Substitutions in a nanobody against a mycothiol-dependent enzyme

The starting design was a 125-residue nanobody modelled against a maleylpyruvate isomerase family mycothiol-dependent enzyme from Actinomycetota, lying across several of its helices and loops.

Target: MNRADLQDAVADERMALADLLQTLTPEQLNTWSLCASWKVPAVAAHLTTLFNVSMPGMTVRIARNRFSFGRAVEQLTAELAQRPIEQIAEQLRANARNSKHPPTLPLAPLTDLIVHGEDIRRPLGLVREIPFERVSAAMEFVTGGRAVGFVPANRIRGLRFMATDGDGIWGSGQIVHGPALSLLLGALGRRVAFADLGGSVEVLSARLETKVARIA

Starting nanobody: QVQLVESGGGSVQAGGSLRLSCAASGYTDIILFDGWFRQAPGKEREGVAALLRFTRSAYYADSVKGRFTVSLDNAKNTVYLQMNSLKPEDTALYYCAAVDAFFMFTKPDDDFHYWGQGTQVTVSA

The predicted pose of the binder on its target:
Amino acid sequence: MNRADLQDAVADERMALADLLQTLTPEQLNTWSLCASWKVPAVAAHLTTLFNVSMPGMTVRIARNRFSFGRAVEQLTAELAQRPIEQIAEQLRANARNSKHPPTLPLAPLTDLIVHGEDIRRPLGLVREIPFERVSAAMEFVTGGRAVGFVPANRIRGLRFMATDGDGIWGSGQIVHGPALSLLLGALGRRVAFADLGGSVEVLSARLETKVARIA
Amino acid sequence: QVQLVESGGGSVQAGGSLRLSCAASGYTDIILFDGWFRQAPGKEREGVAALLRFTRSAYYADSVKGRFTVSLDNAKNTVYLQMNSLKPEDTALYYCAAVDAFFMFTKPDDDFHYWGQGTQVTVSA
Repeated sequence: MNRADLQDAVADERMALADLLQTLTPEQLNTWSLCASWKVPAVAAHLTTLFNVSMPGMTVRIARNRFSFGRAVEQLTAELAQRPIEQIAEQLRANARNSKHPPTLPLAPLTDLIVHGEDIRRPLGLVREIPFERVSAAMEFVTGGRAVGFVPANRIRGLRFMATDGDGIWGSGQIVHGPALSLLLGALGRRVAFADLGGSVEVLSARLETKVARIA
Repeated sequence: QVQLVESGGGSVQAGGSLRLSCAASGYTDIILFDGWFRQAPGKEREGVAALLRFTRSAYYADSVKGRFTVSLDNAKNTVYLQMNSLKPEDTALYYCAAVDAFFMFTKPDDDFHYWGQGTQVTVSA
């Protein structure tokens, strides 16, 4: 995926999510996401952190939270989630084409949008048809060895993910197969995706019961 | 993957100095923050220092400020903790840790993503 295609994809995913958020009822906004301890608005707010904090600012926040990265992110997310959902959605729209990304990781924003978009949509019973090439780029990123903090090394080690809805194979070892989006969510520890998967899915399930932190 | 290995621990008398090293290997270009932590017997693990690789900005716990210095040697992928004017209360198992650039895109369940195995520092009176 070239730079222009990536920017268009990120913009499309941000716009789609902003549109969705503005249609949600109060009951839907009070629903738990696939991210443990976060309701739908917290996940949406989390997706705006890139626009609301600098790296030096985040370093200060970490230090002020007794050098706890987890507390710093939770504190920031809680602050951002206090905004009305319409303001969160508007910030996603205003930044749809914003190319900001973590250093050396240009695929991180797209991956984050796809995964956290599903963290919102799946509990609500909502479906978005995401272009296969976007999911494929996220799978390549997640399995490529650079995303270990995003996906603990032991979760996907020795597994070969094979898409059934497009031309995609990632990793090596025991086969897990299914729709590429469900492969992505399963690799990232979202248990609801296992119902769509076949092959060595029990390996993923067993690994989720370890003390390795659930990430993404 | 990123792997972290500490070295440089040992025994020293109060007032002395030690330099700890934390060598990183693997995909080290994804590291955003480095941290040093310590745990004394019967106490909770505490943060000692943090370094933002991007700007080389460093932050210290009040108990070590002015005595400890964190630095990075990019060529060796090694973070150092220079510990001067050591006190018996600095006795602890010291850990290096790292956070990758994904921290803003995930719901983290831990303080740092990568941890070394620790190196013992003992300061006698």

CDR3 supplied much of the interface, setting Phe102, Phe103, Met104 and Phe105 against a largely hydrophobic surface that included target Leu50, Met55, Phe69 and Phe150. In CDR1, Asp29 formed a salt bridge with target Arg146, while CDR2 rested on the target helix around Thr59. Numbering is sequential along each chain and follows no antibody scheme. All structures and effects described here were computed, and none was measured experimentally.

The first variant combined V99L and F105Y in CDR3. Val99 had touched target Phe69, while Phe105 lay among target Leu50, Pro102, Ala108, Pro109, Asp112 and Phe150, its backbone hydrogen-bonded to target His116. Following these substitutions, the complex showed improved predicted binding. Leu99 stayed on target Phe69, and Tyr105 kept the old contacts except those with target Phe150 and His116. The larger side chains may have fitted more snugly, but their contributions could not be separated. This became the parent sequence.

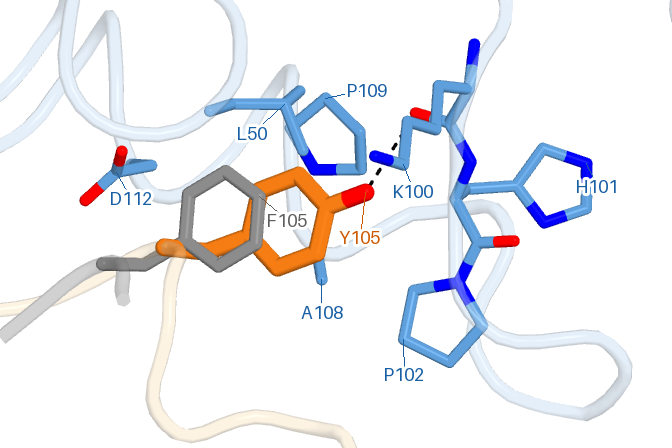
F105Y, with the old side chain in gray, the new one in orange, and target residues including Leu50, Pro109 and Asp112 in blue. Each close-up shows one of several predicted models, with close polar atoms joined by dashes; the text goes by what most predictions agree on, which may be fewer bonds.

F102Y added a hydroxyl to a CDR3 ring that touched target Leu105, Phe141, Gly149 and Phe150. The modelled interaction was essentially undisturbed. Tyrosine exchanged target Phe150 for Ala147, apparently an even trade, and was not retained.

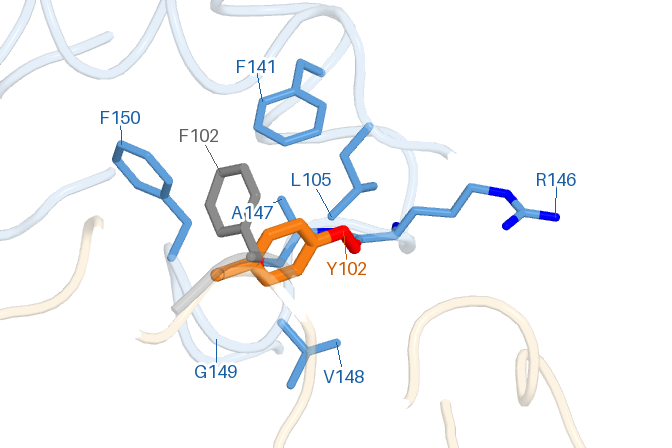
F102Y beside target Leu105, Phe141, Ala147 and Phe150.

Next, Y59T and Y105N replaced two tyrosines, one in CDR2 against target Thr59 and Val60, the other among target Leu50, Pro109 and their neighbours. The pair made for a binder predicted to be about as good. The pose shifted, with the new threonine on target Thr59 and Ala63 and the asparagine only grazing target His116 and Phe150. Resettling may have offset the lost rings. The parent sequence stood.

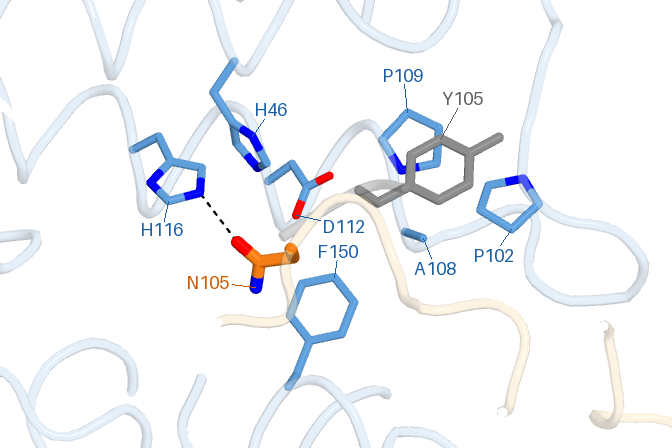
Y105N with target Pro109, Asp112, His116 and Phe150.

Y105Q alone removed the same CDR3 ring from its site by target Leu50 and Pro109. Computed binding strength seemed level with that of the parent sequence. Glutamine leaned on target Phe150, and binder Asp100 gained a hydrogen bond to the backbone of target Gly149. An aromatic ring thus appeared dispensable here, though tyrosine stayed.

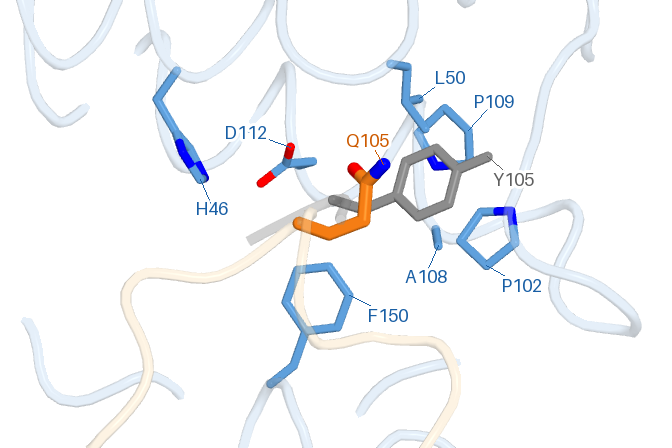
Y105Q with target Leu50, Pro109, Asp112 and Phe150.

Y59W came with P108L in CDR3. Tyr59 had contacted target Thr59 and Val60, and Pro108 target Phe69 and Val73. After both substitutions, the model showed impaired binding. Tryptophan added target Ala63, but leucine left the proline's partners for target Gly149. Losing proline may have loosened the loop, although the tryptophan could also have been responsible. Both were dropped.

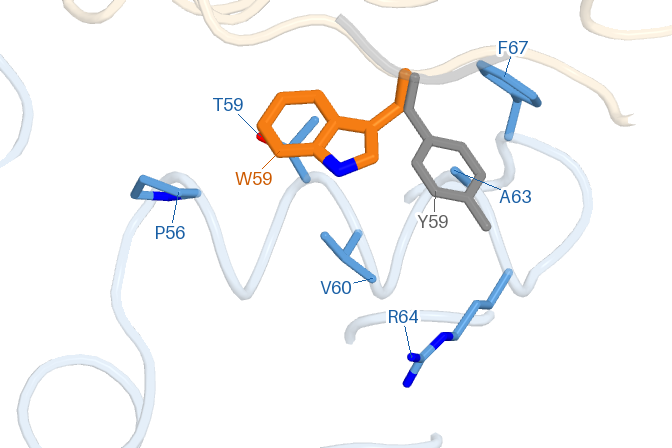
Y59W near target Thr59, Val60 and Ala63.

D111I replaced a CDR3 aspartate that hydrogen-bonded to target Ser68 and the backbone of target Phe69. With this substitution, the predicted interaction was severely undermined. The nanobody could no longer be placed reliably. Isoleucine cannot make those side-chain hydrogen bonds, which plausibly anchored the loop, and the aspartate was kept.

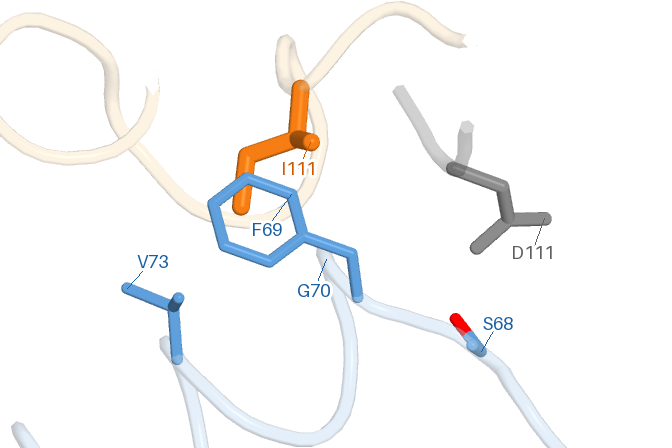
D111I, laid onto the parent's pose, with target Ser68, Phe69 and Gly70.

F103L shrank a CDR3 side chain nestled against target Met55, Met58 and Phe69. This made for a worse predicted binder. Leucine reached only target Phe69, and hydrogen bonds gained elsewhere did not compensate. The ring, which stayed in the parent sequence, probably supplied the breadth needed to cover this patch.

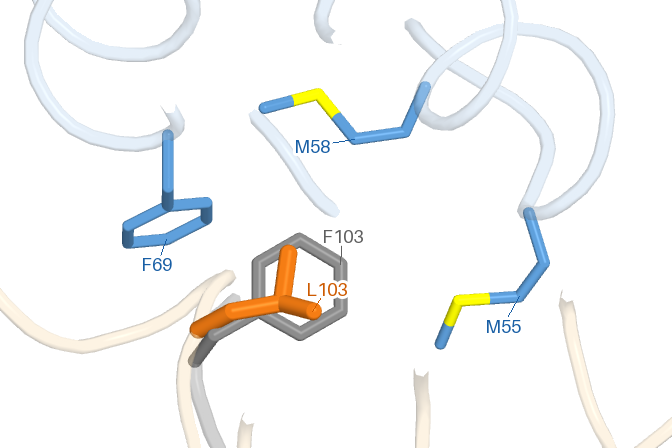
F103L with target Met55, Met58 and Phe69.

T106S and H113K were then paired in CDR3, where Thr106 rested on target Phe150 and His113 brushed target Phe69 and Gly149. Predicted binding strength seemed lower than for the parent sequence. No dependable pose emerged, so the contacts offered no explanation, and neither substitution was kept.

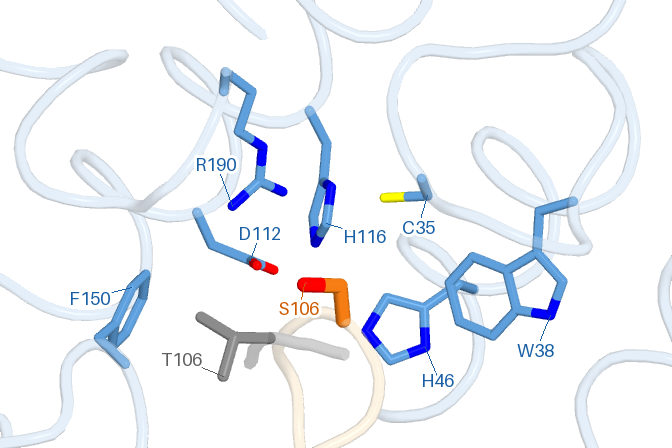
T106S, laid onto the parent's pose, with target His46, Asp112 and Phe150.

Y105D put a negative charge where the tyrosine met target Leu50, Pro102, Ala108, Pro109 and Asp112. Following this substitution, the complex showed impaired predicted binding. The pose moved, the aspartate found no stable partner, and binder Phe102 lost target Leu105 and Phe141. Since neutral amides had been tolerated, repulsion from target Asp112 was a likely cause. Tyrosine remained.

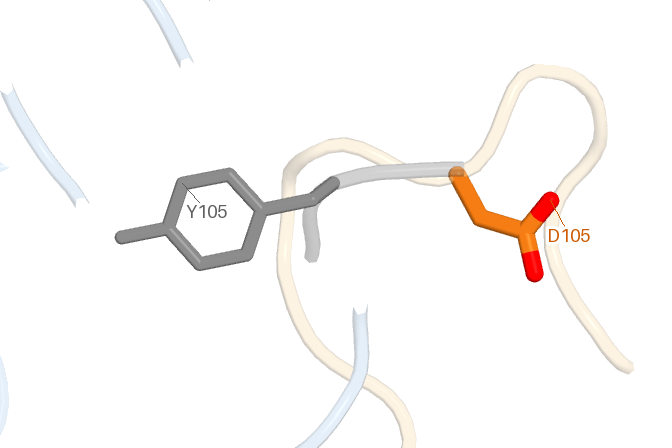
Y105D, with the parent laid onto the new pose and no target residue near enough to draw.

Another CDR3 variant joined T106G to F112W. The threonine had lain against target Phe150, while Phe112 scarcely reached target Phe67. Due to the two substitutions, the modelled interaction was reinforced. The Gly106 backbone hydrogen-bonded to target His46 and Asp112, and binder Trp112 to the backbone of target Phe67. Glycine may have let the main chain approach more closely, and tryptophan offers a donor that phenylalanine lacks. Either could explain the gain, and both were carried forward.

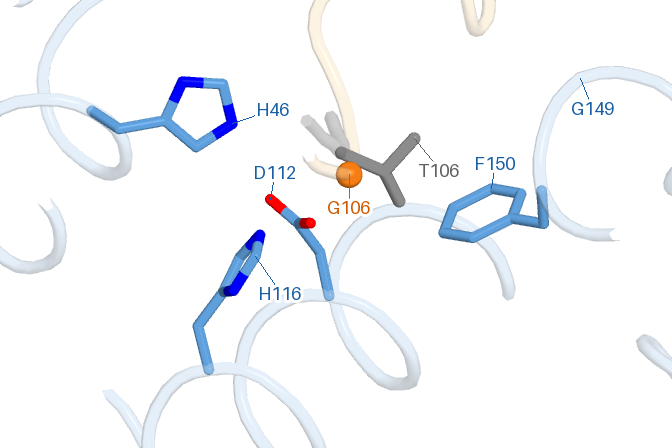
T106G with target His46, Asp112 and Phe150.

In CDR1, F33L replaced a ring lying on target Thr59 and Ile62. Against the target, this made for a better predicted binder. Leucine touched only target Thr59, while binder Ile30 picked up target Thr104 and binder Gly106 lost its bond to target His46. These contacts did not clearly explain the gain. Leu33 entered the parent sequence.

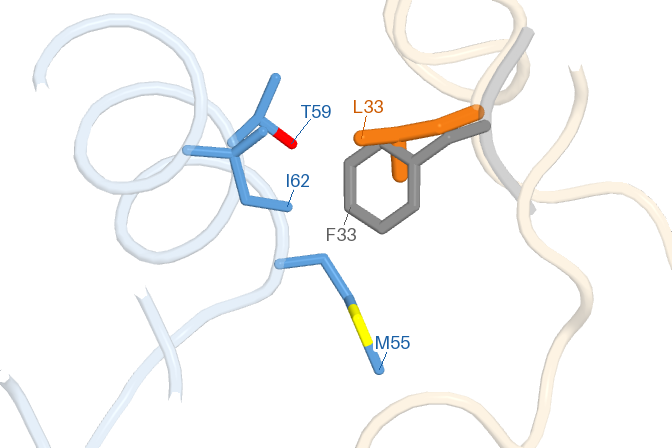
F33L beside target Met55, Thr59 and Ile62.

L52E in CDR2 was combined with D111N. Leu52 had rested on target Met55 and Pro56, while Asp111 by now only brushed target Phe69. Computed binding strength seemed lower than for the parent sequence. Glutamate merely skimmed target Met55, Pro56 and Thr59, and asparagine sat much as the aspartate had. A charge probably suited that hydrophobic patch poorly, though losing the aspartate may also have mattered. Neither was kept.

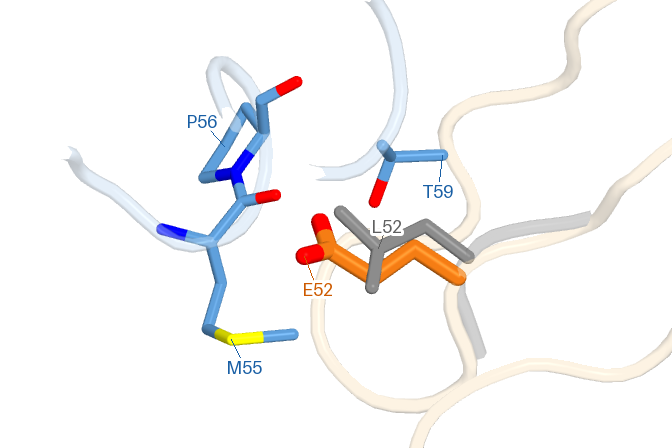
L52E with target Met55, Pro56 and Thr59.

F102W and D111W introduced two tryptophans, replacing the ring on target Leu105, Gly149 and Phe150 and the aspartate near target Phe69. After these substitutions, the model showed impaired binding. Trp102 added target Ala108, Phe141 and Ala147, whereas Trp111 made only glancing contacts around target Phe67. Every variant lacking Asp111 had fared worse, which cast suspicion on that change, but crowding at position 102 could not be excluded. Both were discarded.

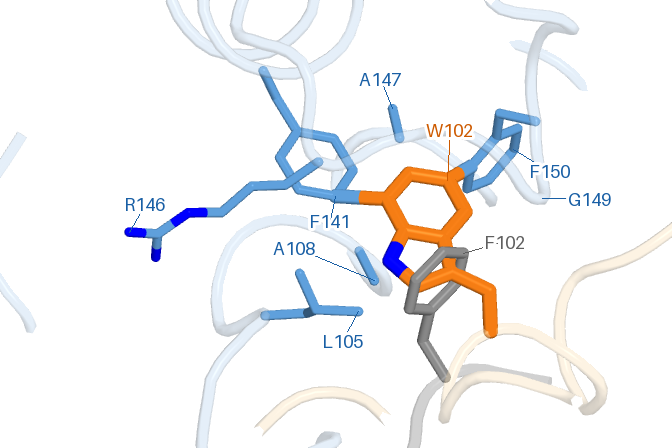
F102W among target Leu105, Ala108, Phe141 and Phe150.

Y114V shortened the residue at the end of CDR3, which lay against target Val148. Due to this substitution, the predicted interaction was reinforced. Valine kept that contact as the pose shifted. Binder Tyr27 gained target Gly145, and binder Ile30 traded target Thr104 for Arg146 and Val148, while binder Tyr105 gave up some packing. The smaller side chain may have let CDR1 settle onto this target loop. It was retained.

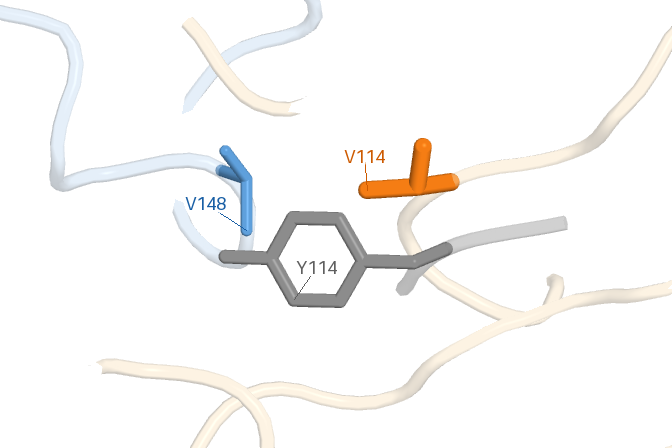
Y114V beside target Val148.

The best design therefore carried F33L, V99L, F105Y, T106G, F112W and Y114V. It was predicted to bind far better than the start, with a confidently modelled interface.

Final nanobody: QVQLVESGGGSVQAGGSLRLSCAASGYTDIILLDGWFRQAPGKEREGVAALLRFTRSAYYADSVKGRFTVSLDNAKNTVYLQMNSLKPEDTALYYCAALDAFFMYGKPDDDWHVWGQGTQVTVSA

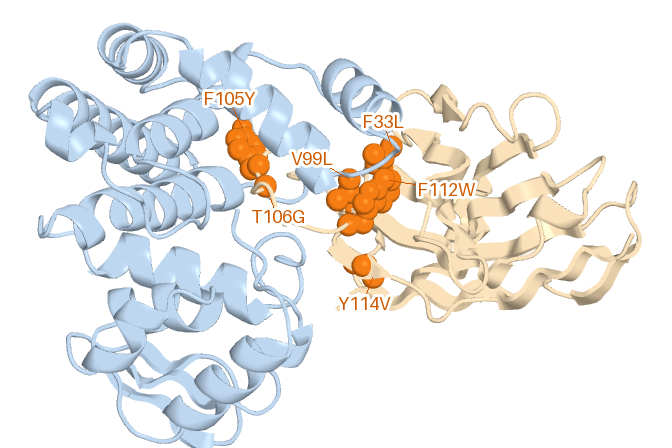
The final complex, with the target in pale blue, the nanobody in pale orange and the substituted side chains as orange spheres.

Against this target, the predictions favored a hydrophobic CDR3 core: phenylalanine or tyrosine at 102, phenylalanine rather than leucine at 103 against target Met58 and Phe69, and an uncharged residue at 105 near target Asp112. Leu99 with Tyr105, and Gly106 with Trp112, were favored as pairs, the latter adding hydrogen bonds. Smaller aliphatic side chains did better than rings at 33 and 114, while binder Asp29 kept its salt bridge to target Arg146. The models argued against aspartate at 105 and against replacing Asp111, above all with isoleucine. Less certainly, because they were changed only in pairs, Leu52, Tyr59, Pro108 and His113 seemed best left alone.